The target is an HTH cro/C1-type domain-containing protein from Polaribacter.

Target sequence: MLEKNTIEKPQELSDKVLKKIVERRQELGISQTDLAIKLSMTTSGYFKVEKGESKLDLIRLFEIAEFLNIDAKELF

Starting nanobody (both chains numbered sequentially): QVQLVESGGGLVQAGGSLRLSCAASGSIVSNNVVGWYRQAPGKQRELVAAIFRSGSTKYADSVKGRFTISRDNAKNTVYLQMNSLKPGDTAVYYCNLHEIPDGRAIDYWGQGTQVTVSS

In silico complex, binder last:
């Protein structure tokens, strides 16, 4: 049985971006609560963003990149 | 050693203005994300304003249009201009410097300055 190559779905591409954010946050030792406070969000709201269960607008994404010292272009 | 010294707090009537200062030593304010947070009794500490490395700014919705964060790189100091103050702005205001020196984040906090807005 040949395994079919598939084009990544938008959700899968989004999950890759979120995975990079989670890994960088953890590398830096920043808790979800600490980052949520910096973004003016609840901890549960930020947790849902990382899980792909809540909206993440582009401005907030770039703010996250600033707090995590990520070149935002490298998220994609 | 990073030290942050806040000043400029006090008692002010509603509608008044105050300017808070956060003088930093041991770290450069323009190389880091610097922000003002506040905490009222019985409440969680909340973001008021931040200034990013690029110079762009972020404000809590409750203070937009009334507060302005700025920095003076020559004095290594960050300011919070607070206009049109309301009793709900009463809190201890803390300066935070968010540093990533070696791939690990460190948050430095000042001792805080009290702002009290009387009705």
């Amino acid at each position: 049985m040949l395994e079919k190559n598939t084009i990544e779905k938008p959700q899968e591409l989004s999950d890759k971006v979120l995975k990079k954010i989670v890994e960088r946050r953890q590398e830096l030792g920043i808790s979800q609560t600490d980052l949520a406070i910096k973004l003016s969000m609840t901890t549960s709201g930020y947790f849902k963003v990382e899980k792909g269960e809540s909206k993440l607008d582009l401005i907030r994404l770039f703010e996250i990149a600033e707090f995590l010292n990520i070149d935002a272009k490298e998220l994609f | 050693q990073v030290q942050l010294v806040e000043s400029g707090g006090g008692l002010v009537q509603a509608g008044g203005s105050l300017r808070l200062s956060c003088a930093a030593s041991g770290s450069i304010v323009s190389n880091n994300v610097v922000g003002w947070y506040r905490q009222a009794p019985g409440k969680q500490r909340e973001l008021v304003a931040a200034i990013f490395r690029s110079g762009s700014t972020k404000y809590a919705d409750s203070v937009k249009g009334r507060f302005t964060i700025s920095r003076d790189n020559a004095k290594n100091t960050v300011y919070l201009q607070m206009n049109s103050l309301k009793p709900g702005d009463t809190a201890v205001y803390y300066c935070n410097l968010h540093e990533i020196p070696d791939g690990r984040a460190i948050d430095y906090w000042g001792q805080g300055t009290q702002v009290t807005v009387s009705s």

All structures and binding outcomes here were predicted by computer, and none was measured experimentally.

The first variant, I28T/K58Y, sent computed binding sharply down and yielded no reliable pose. Binder Ile28 in CDR1 had made no steady contact, whereas Lys58 in CDR2 had rested against target Leu39 and formed a salt bridge with Glu63. Losing that charge pair was a plausible cause, though the swaps were not separated.

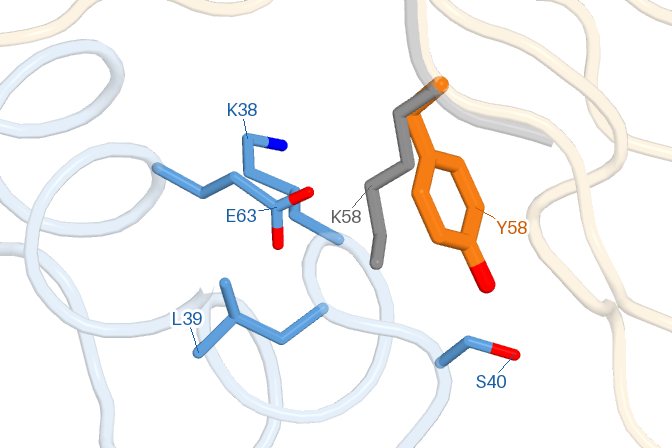
K58Y overlaid on the earlier pose near target Lys38, Leu39, Ser40 and Glu63, with the old side chain gray, the new one orange and target residues blue. The close-ups each come from a single predicted structure, whose polar contacts are dashed; only those that persist from model to model count as bonds in the text.

F52Q/D107K was predicted to diminish binding greatly, again leaving the pose uncertain. In CDR2, Phe52 had lain against target Glu63, Glu66 and Phe67, and in CDR3, Asp107 had paired with target Lys38. The swaps removed an aromatic surface and reversed a complementary charge, and either could have been costly.

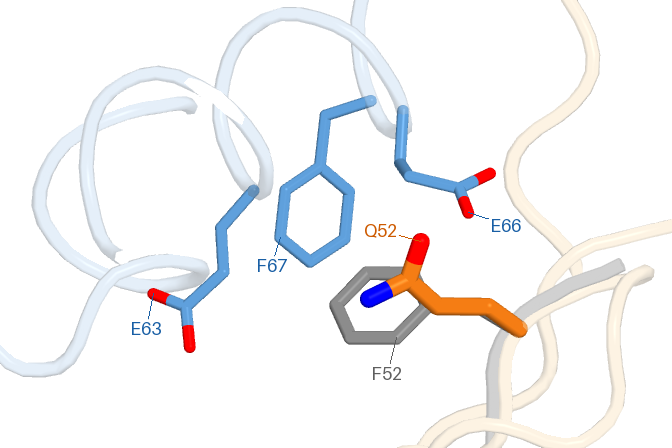
F52Q overlaid on the earlier pose, with target Glu63, Glu66 and Phe67.

With D107G alone, computed binding fell steeply and no dependable complex emerged. Glycine cannot form the salt bridge to target Lys38, which suggested that this pairing mattered, although added loop flexibility may also have contributed.

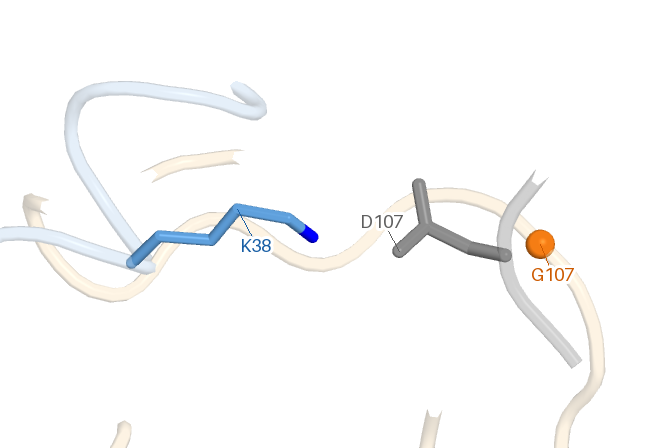
D107G overlaid on the earlier pose beside target Lys38.

H98Y, in CDR3, was expected to help binding and became the baseline. Like histidine, the tyrosine touched target Lys38 and Phe67 and hydrogen-bonded to the Phe67 backbone, but it also reached Ile30. The larger ring probably filled this mostly nonpolar patch better, outweighing binder Ile100's lost contact with target Leu68.

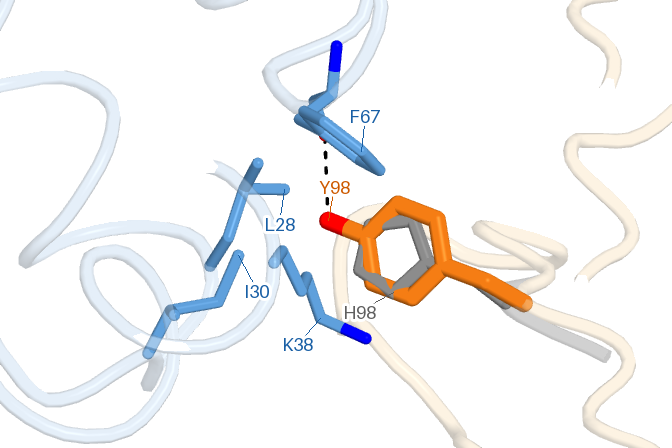
H98Y among target Leu28, Ile30, Lys38 and Phe67.

S54T left predicted binding about the same, so the baseline kept its serine. Both residues offered a hydroxyl from CDR2 that hydrogen-bonded to target Glu66, and threonine's extra methyl brought no evident benefit.

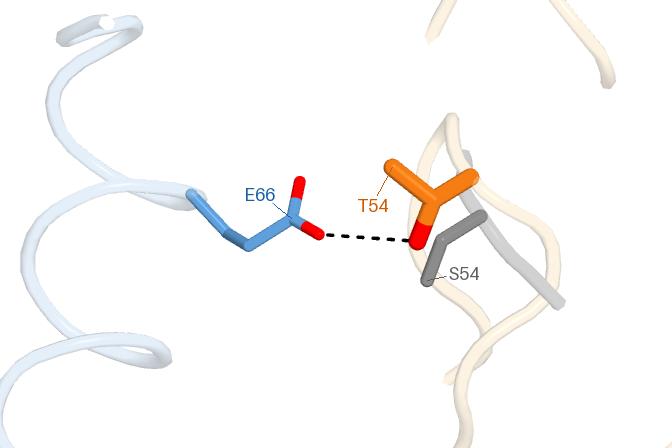
S54T next to target Glu66.

Computed binding went far down with F52N. Asparagine touched and hydrogen-bonded to target Glu66 but gave up the ring's contacts with Glu63 and Phe67, while binder Ser54 lost its own bond to Glu66. A small polar group apparently could not replace the broad aromatic face lying along this target helix.

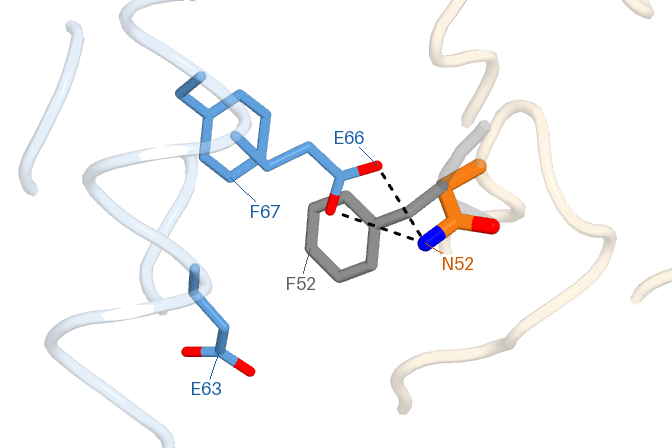
F52N with target Glu63, Glu66 and Phe67.

R53Q made little difference to computed binding and was not kept. This CDR2 arginine had formed a salt bridge with target Glu66 in the starting design, but in the current baseline it only grazed Glu66 and Asn69. Glutamine likewise brushed Glu66, so the positive charge seemed dispensable.

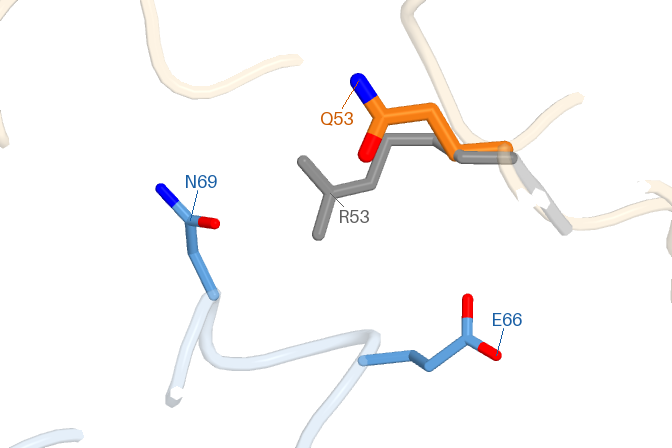
R53Q near target Glu66 and Asn69.

S54F/K58Y was expected to hurt binding badly, and its pose could not be trusted. It removed the hydroxyl that bonded to target Glu66, along with the lysine that paired with Glu63 and, in this baseline, hydrogen-bonded to the Leu39 backbone. Bulky rings probably suited this acidic stretch poorly, though K58Y was again accompanied by another swap.

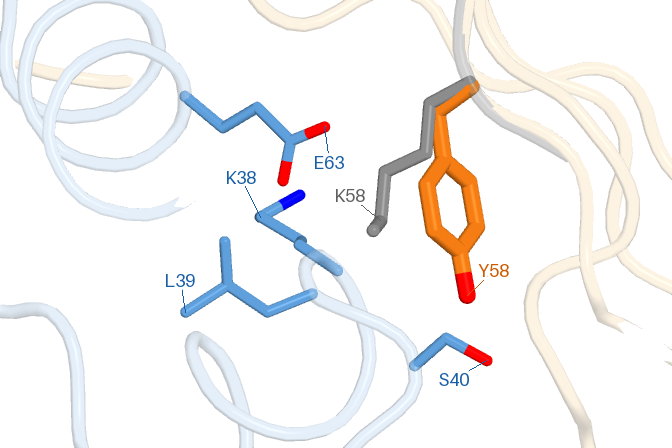
K58Y overlaid on the earlier pose, with target Lys38, Leu39, Ser40 and Glu63.

For R53Y/G103F, the prediction was a large drop in binding. Binder Tyr53 only skimmed target Glu66, and Phe103 in CDR3 added a glancing touch on target Arg24 to glycine's faint contacts with Glu27 and Leu28. These small changes did not explain the result, though the loop may have needed glycine's backbone freedom.

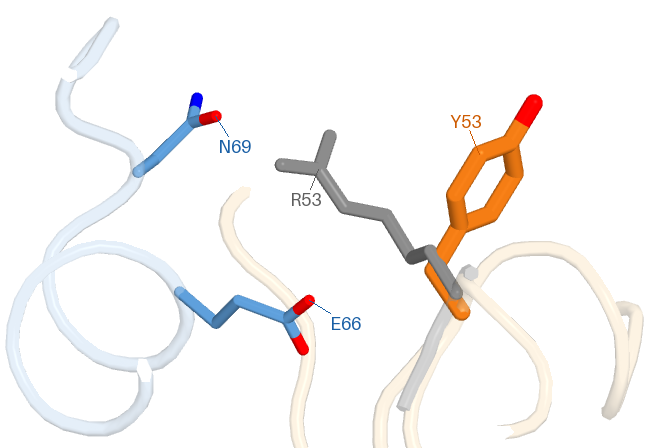
R53Y beside target Glu66 and Asn69.

F52R/A105G greatly diminished predicted binding and gave no credible pose. Arginine might have complemented the target's nearby glutamates, but it replaced the ring that lay against Phe67. In CDR3, Ala105 had touched target Ile30 and made a backbone-to-backbone hydrogen bond with Leu28. Glycine removed the methyl and may have loosened that segment.

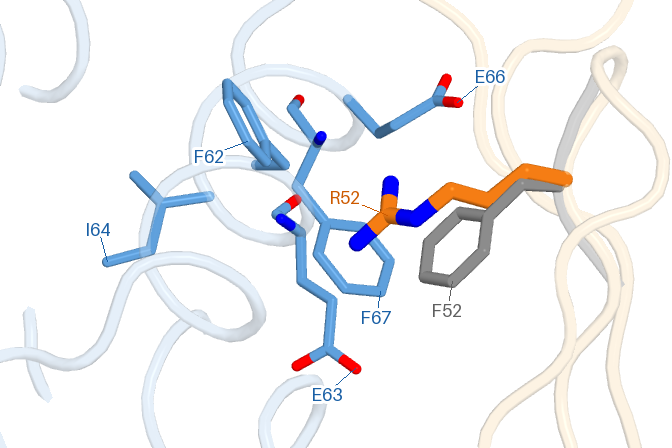
F52R overlaid on the earlier pose, with target Phe62, Glu63, Ile64, Glu66 and Phe67.

Computed binding also dropped heavily with A105V/D107N. Valine touched target Leu28 and Ile30 but lacked the backbone bond to Leu28, and binder Tyr98 lost contact with Ile30, perhaps through crowding. Asparagine still hydrogen-bonded to target Lys38, but without the attraction of opposite charges. Either change could have accounted for the fall.

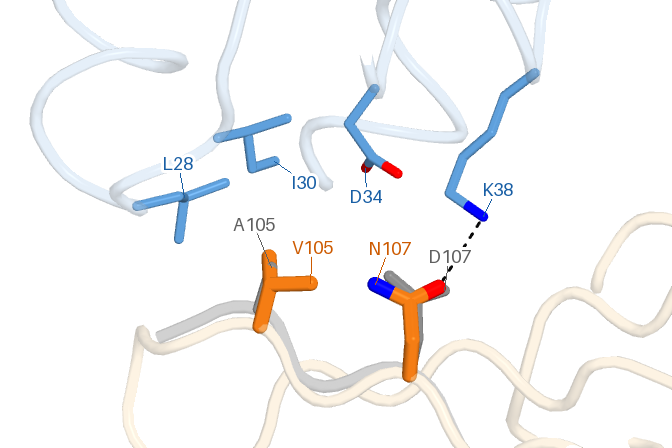
A105V/D107N with target Leu28, Ile30, Asp34 and Lys38.

With V33I/P101V, computed binding went up, and both swaps entered the baseline alongside H98Y. In CDR1, Val33 had touched target Phe67, and the longer isoleucine kept that contact while extending to Glu66. Neither proline nor valine at CDR3 position 101 touched the target steadily. The added packing offered one explanation, but a change in loop shape could not be excluded.

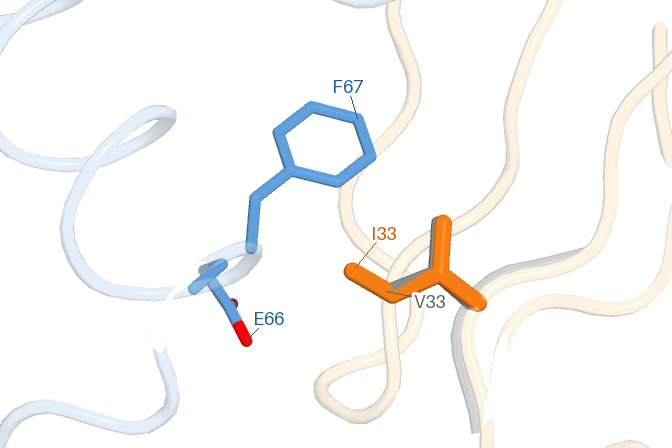
V33I against target Glu66 and Phe67.

I33L/G103L was predicted to diminish binding severely. Binder Leu33 held target Phe67 but not Glu66, while Leu103 settled against Glu27. Binder Ile100 regained target Leu68, yet Tyr98 slipped off Ile30, Ala105 lost its backbone bond to Leu28, and Arg53 lost a bond to the Glu66 backbone that was present in this baseline. The spread of losses suggested a shifted fit.

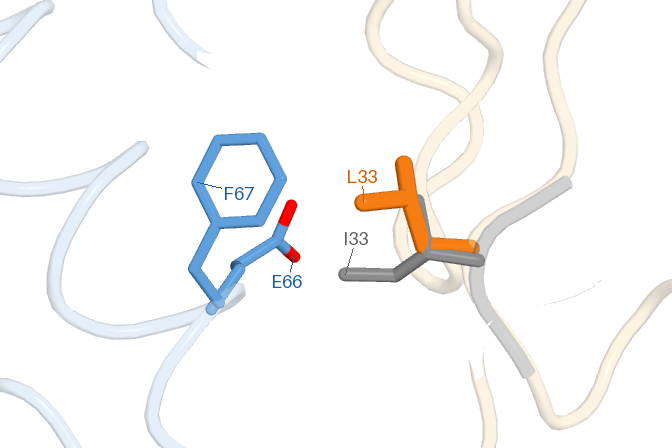
I33L with target Glu66 and Phe67.

I33Y/G103S was expected to hurt binding, though less drastically. Binder Tyr33 kept target Phe67 but traded Glu66 for Lys38, bonding to its backbone, and Ser103 hydrogen-bonded to target Glu27. Framework Leu47 newly met target Ile37, Lys38 and Ser40. However, binder Phe52 left Phe67 and Lys58 lost its bond to the Leu39 backbone, so the new contacts apparently came at the expense of more useful ones.

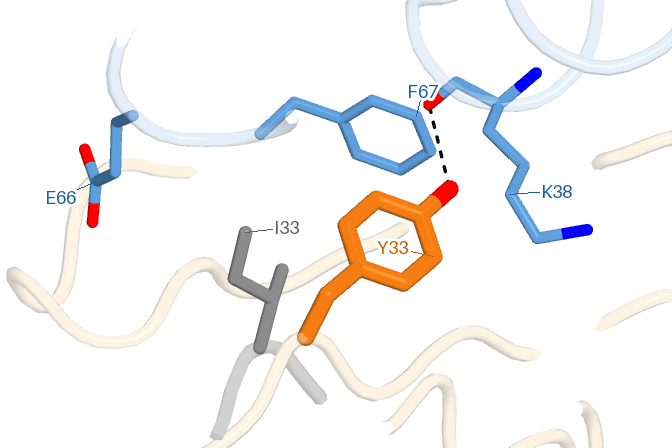
I33Y among target Lys38, Glu66 and Phe67.

I33L/D107E took computed binding a long way down. Leucine again missed target Glu66, and binder Phe52 lost target Phe67. Glutamate preserved the salt bridge with Lys38, but the longer side chain brought its charge near target Asp34, a likely repulsion. New hydrogen bonds from binder Tyr37 and Asn96 to Lys38, and from the Ser54 backbone to Glu66, did not compensate.

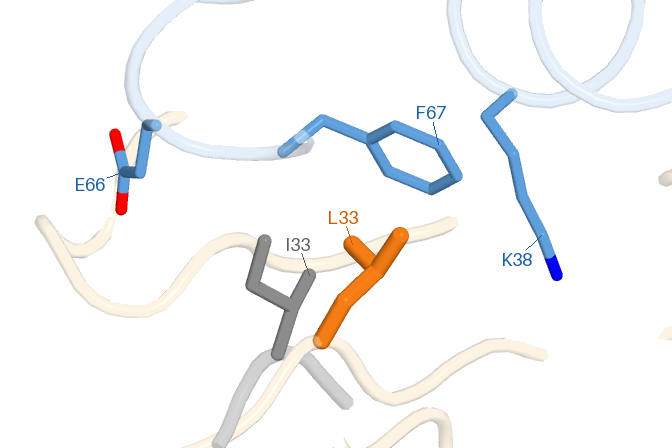
I33L near target Lys38, Glu66 and Phe67.

A large loss of binding was predicted for S54K/D107Y. Despite the acidic surface nearby, binder Lys54 found no steady partner where serine had bonded to target Glu66. Tyr107 leaned on target Lys38 but could not form a salt bridge. Binder Ile33 also lost Glu66 and Tyr98 lost Lys38, so both regions appeared disturbed.

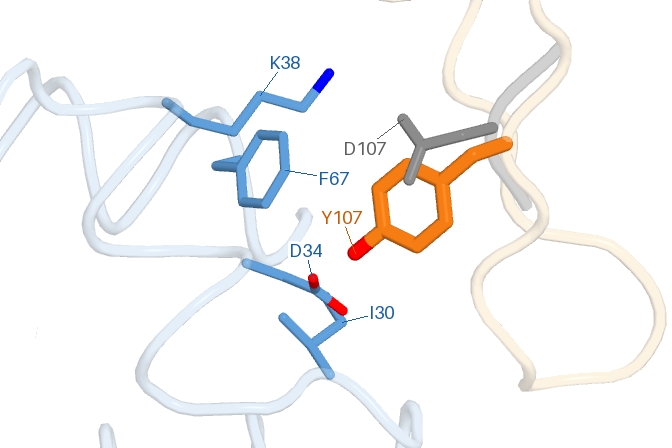
D107Y with target Ile30, Asp34, Lys38 and Phe67.

The best design overall carried V33I/H98Y/P101V. It was predicted to bind better than the starting nanobody, with a confidently modelled interface.

Final sequence: QVQLVESGGGLVQAGGSLRLSCAASGSIVSNNIVGWYRQAPGKQRELVAAIFRSGSTKYADSVKGRFTISRDNAKNTVYLQMNSLKPGDTAVYYCNLYEIVDGRAIDYWGQGTQVTVSS

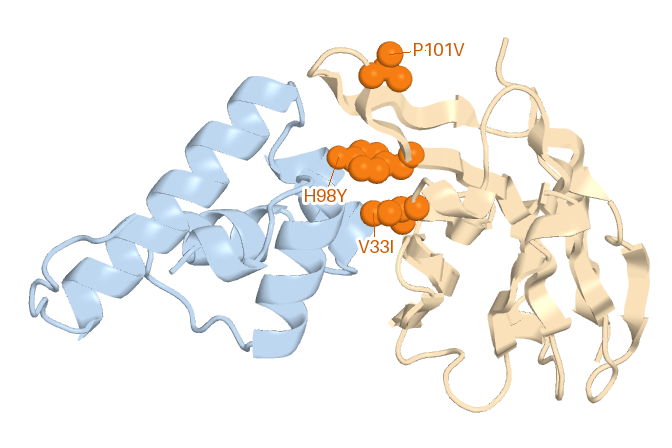
The whole final complex, with the target pale blue, the binder pale orange and side chains that differ from the start as orange spheres.

The predictions favored a binder that surrounded target Phe67 with well-fitted nonpolar surface: an aromatic ring at position 52, a tyrosine at 98 that also reached target Ile30, and probably a branched isoleucine at 33. Binder Ile100 covered target Leu28 and Asn69, framework Tyr37 met Ile37, and a small alanine at 105 accompanied the backbone bond to Leu28.

Around this core, the models favored a short acid at binder position 107 for target Lys38, a small hydroxyl at 54 for Glu66, and probably lysine at 58 for Glu63. Position 53 tolerated glutamine. The clearest changes to avoid were a small polar residue at 52 and removal of the Asp107 side chain. Paired swaps also cautioned against replacing Gly103 or Ala105, leucine or tyrosine at 33, bulk at 54, tyrosine at 58 and a longer acid at 107. Extra contacts were expected to help only when the main packing and charge pairs stayed in place.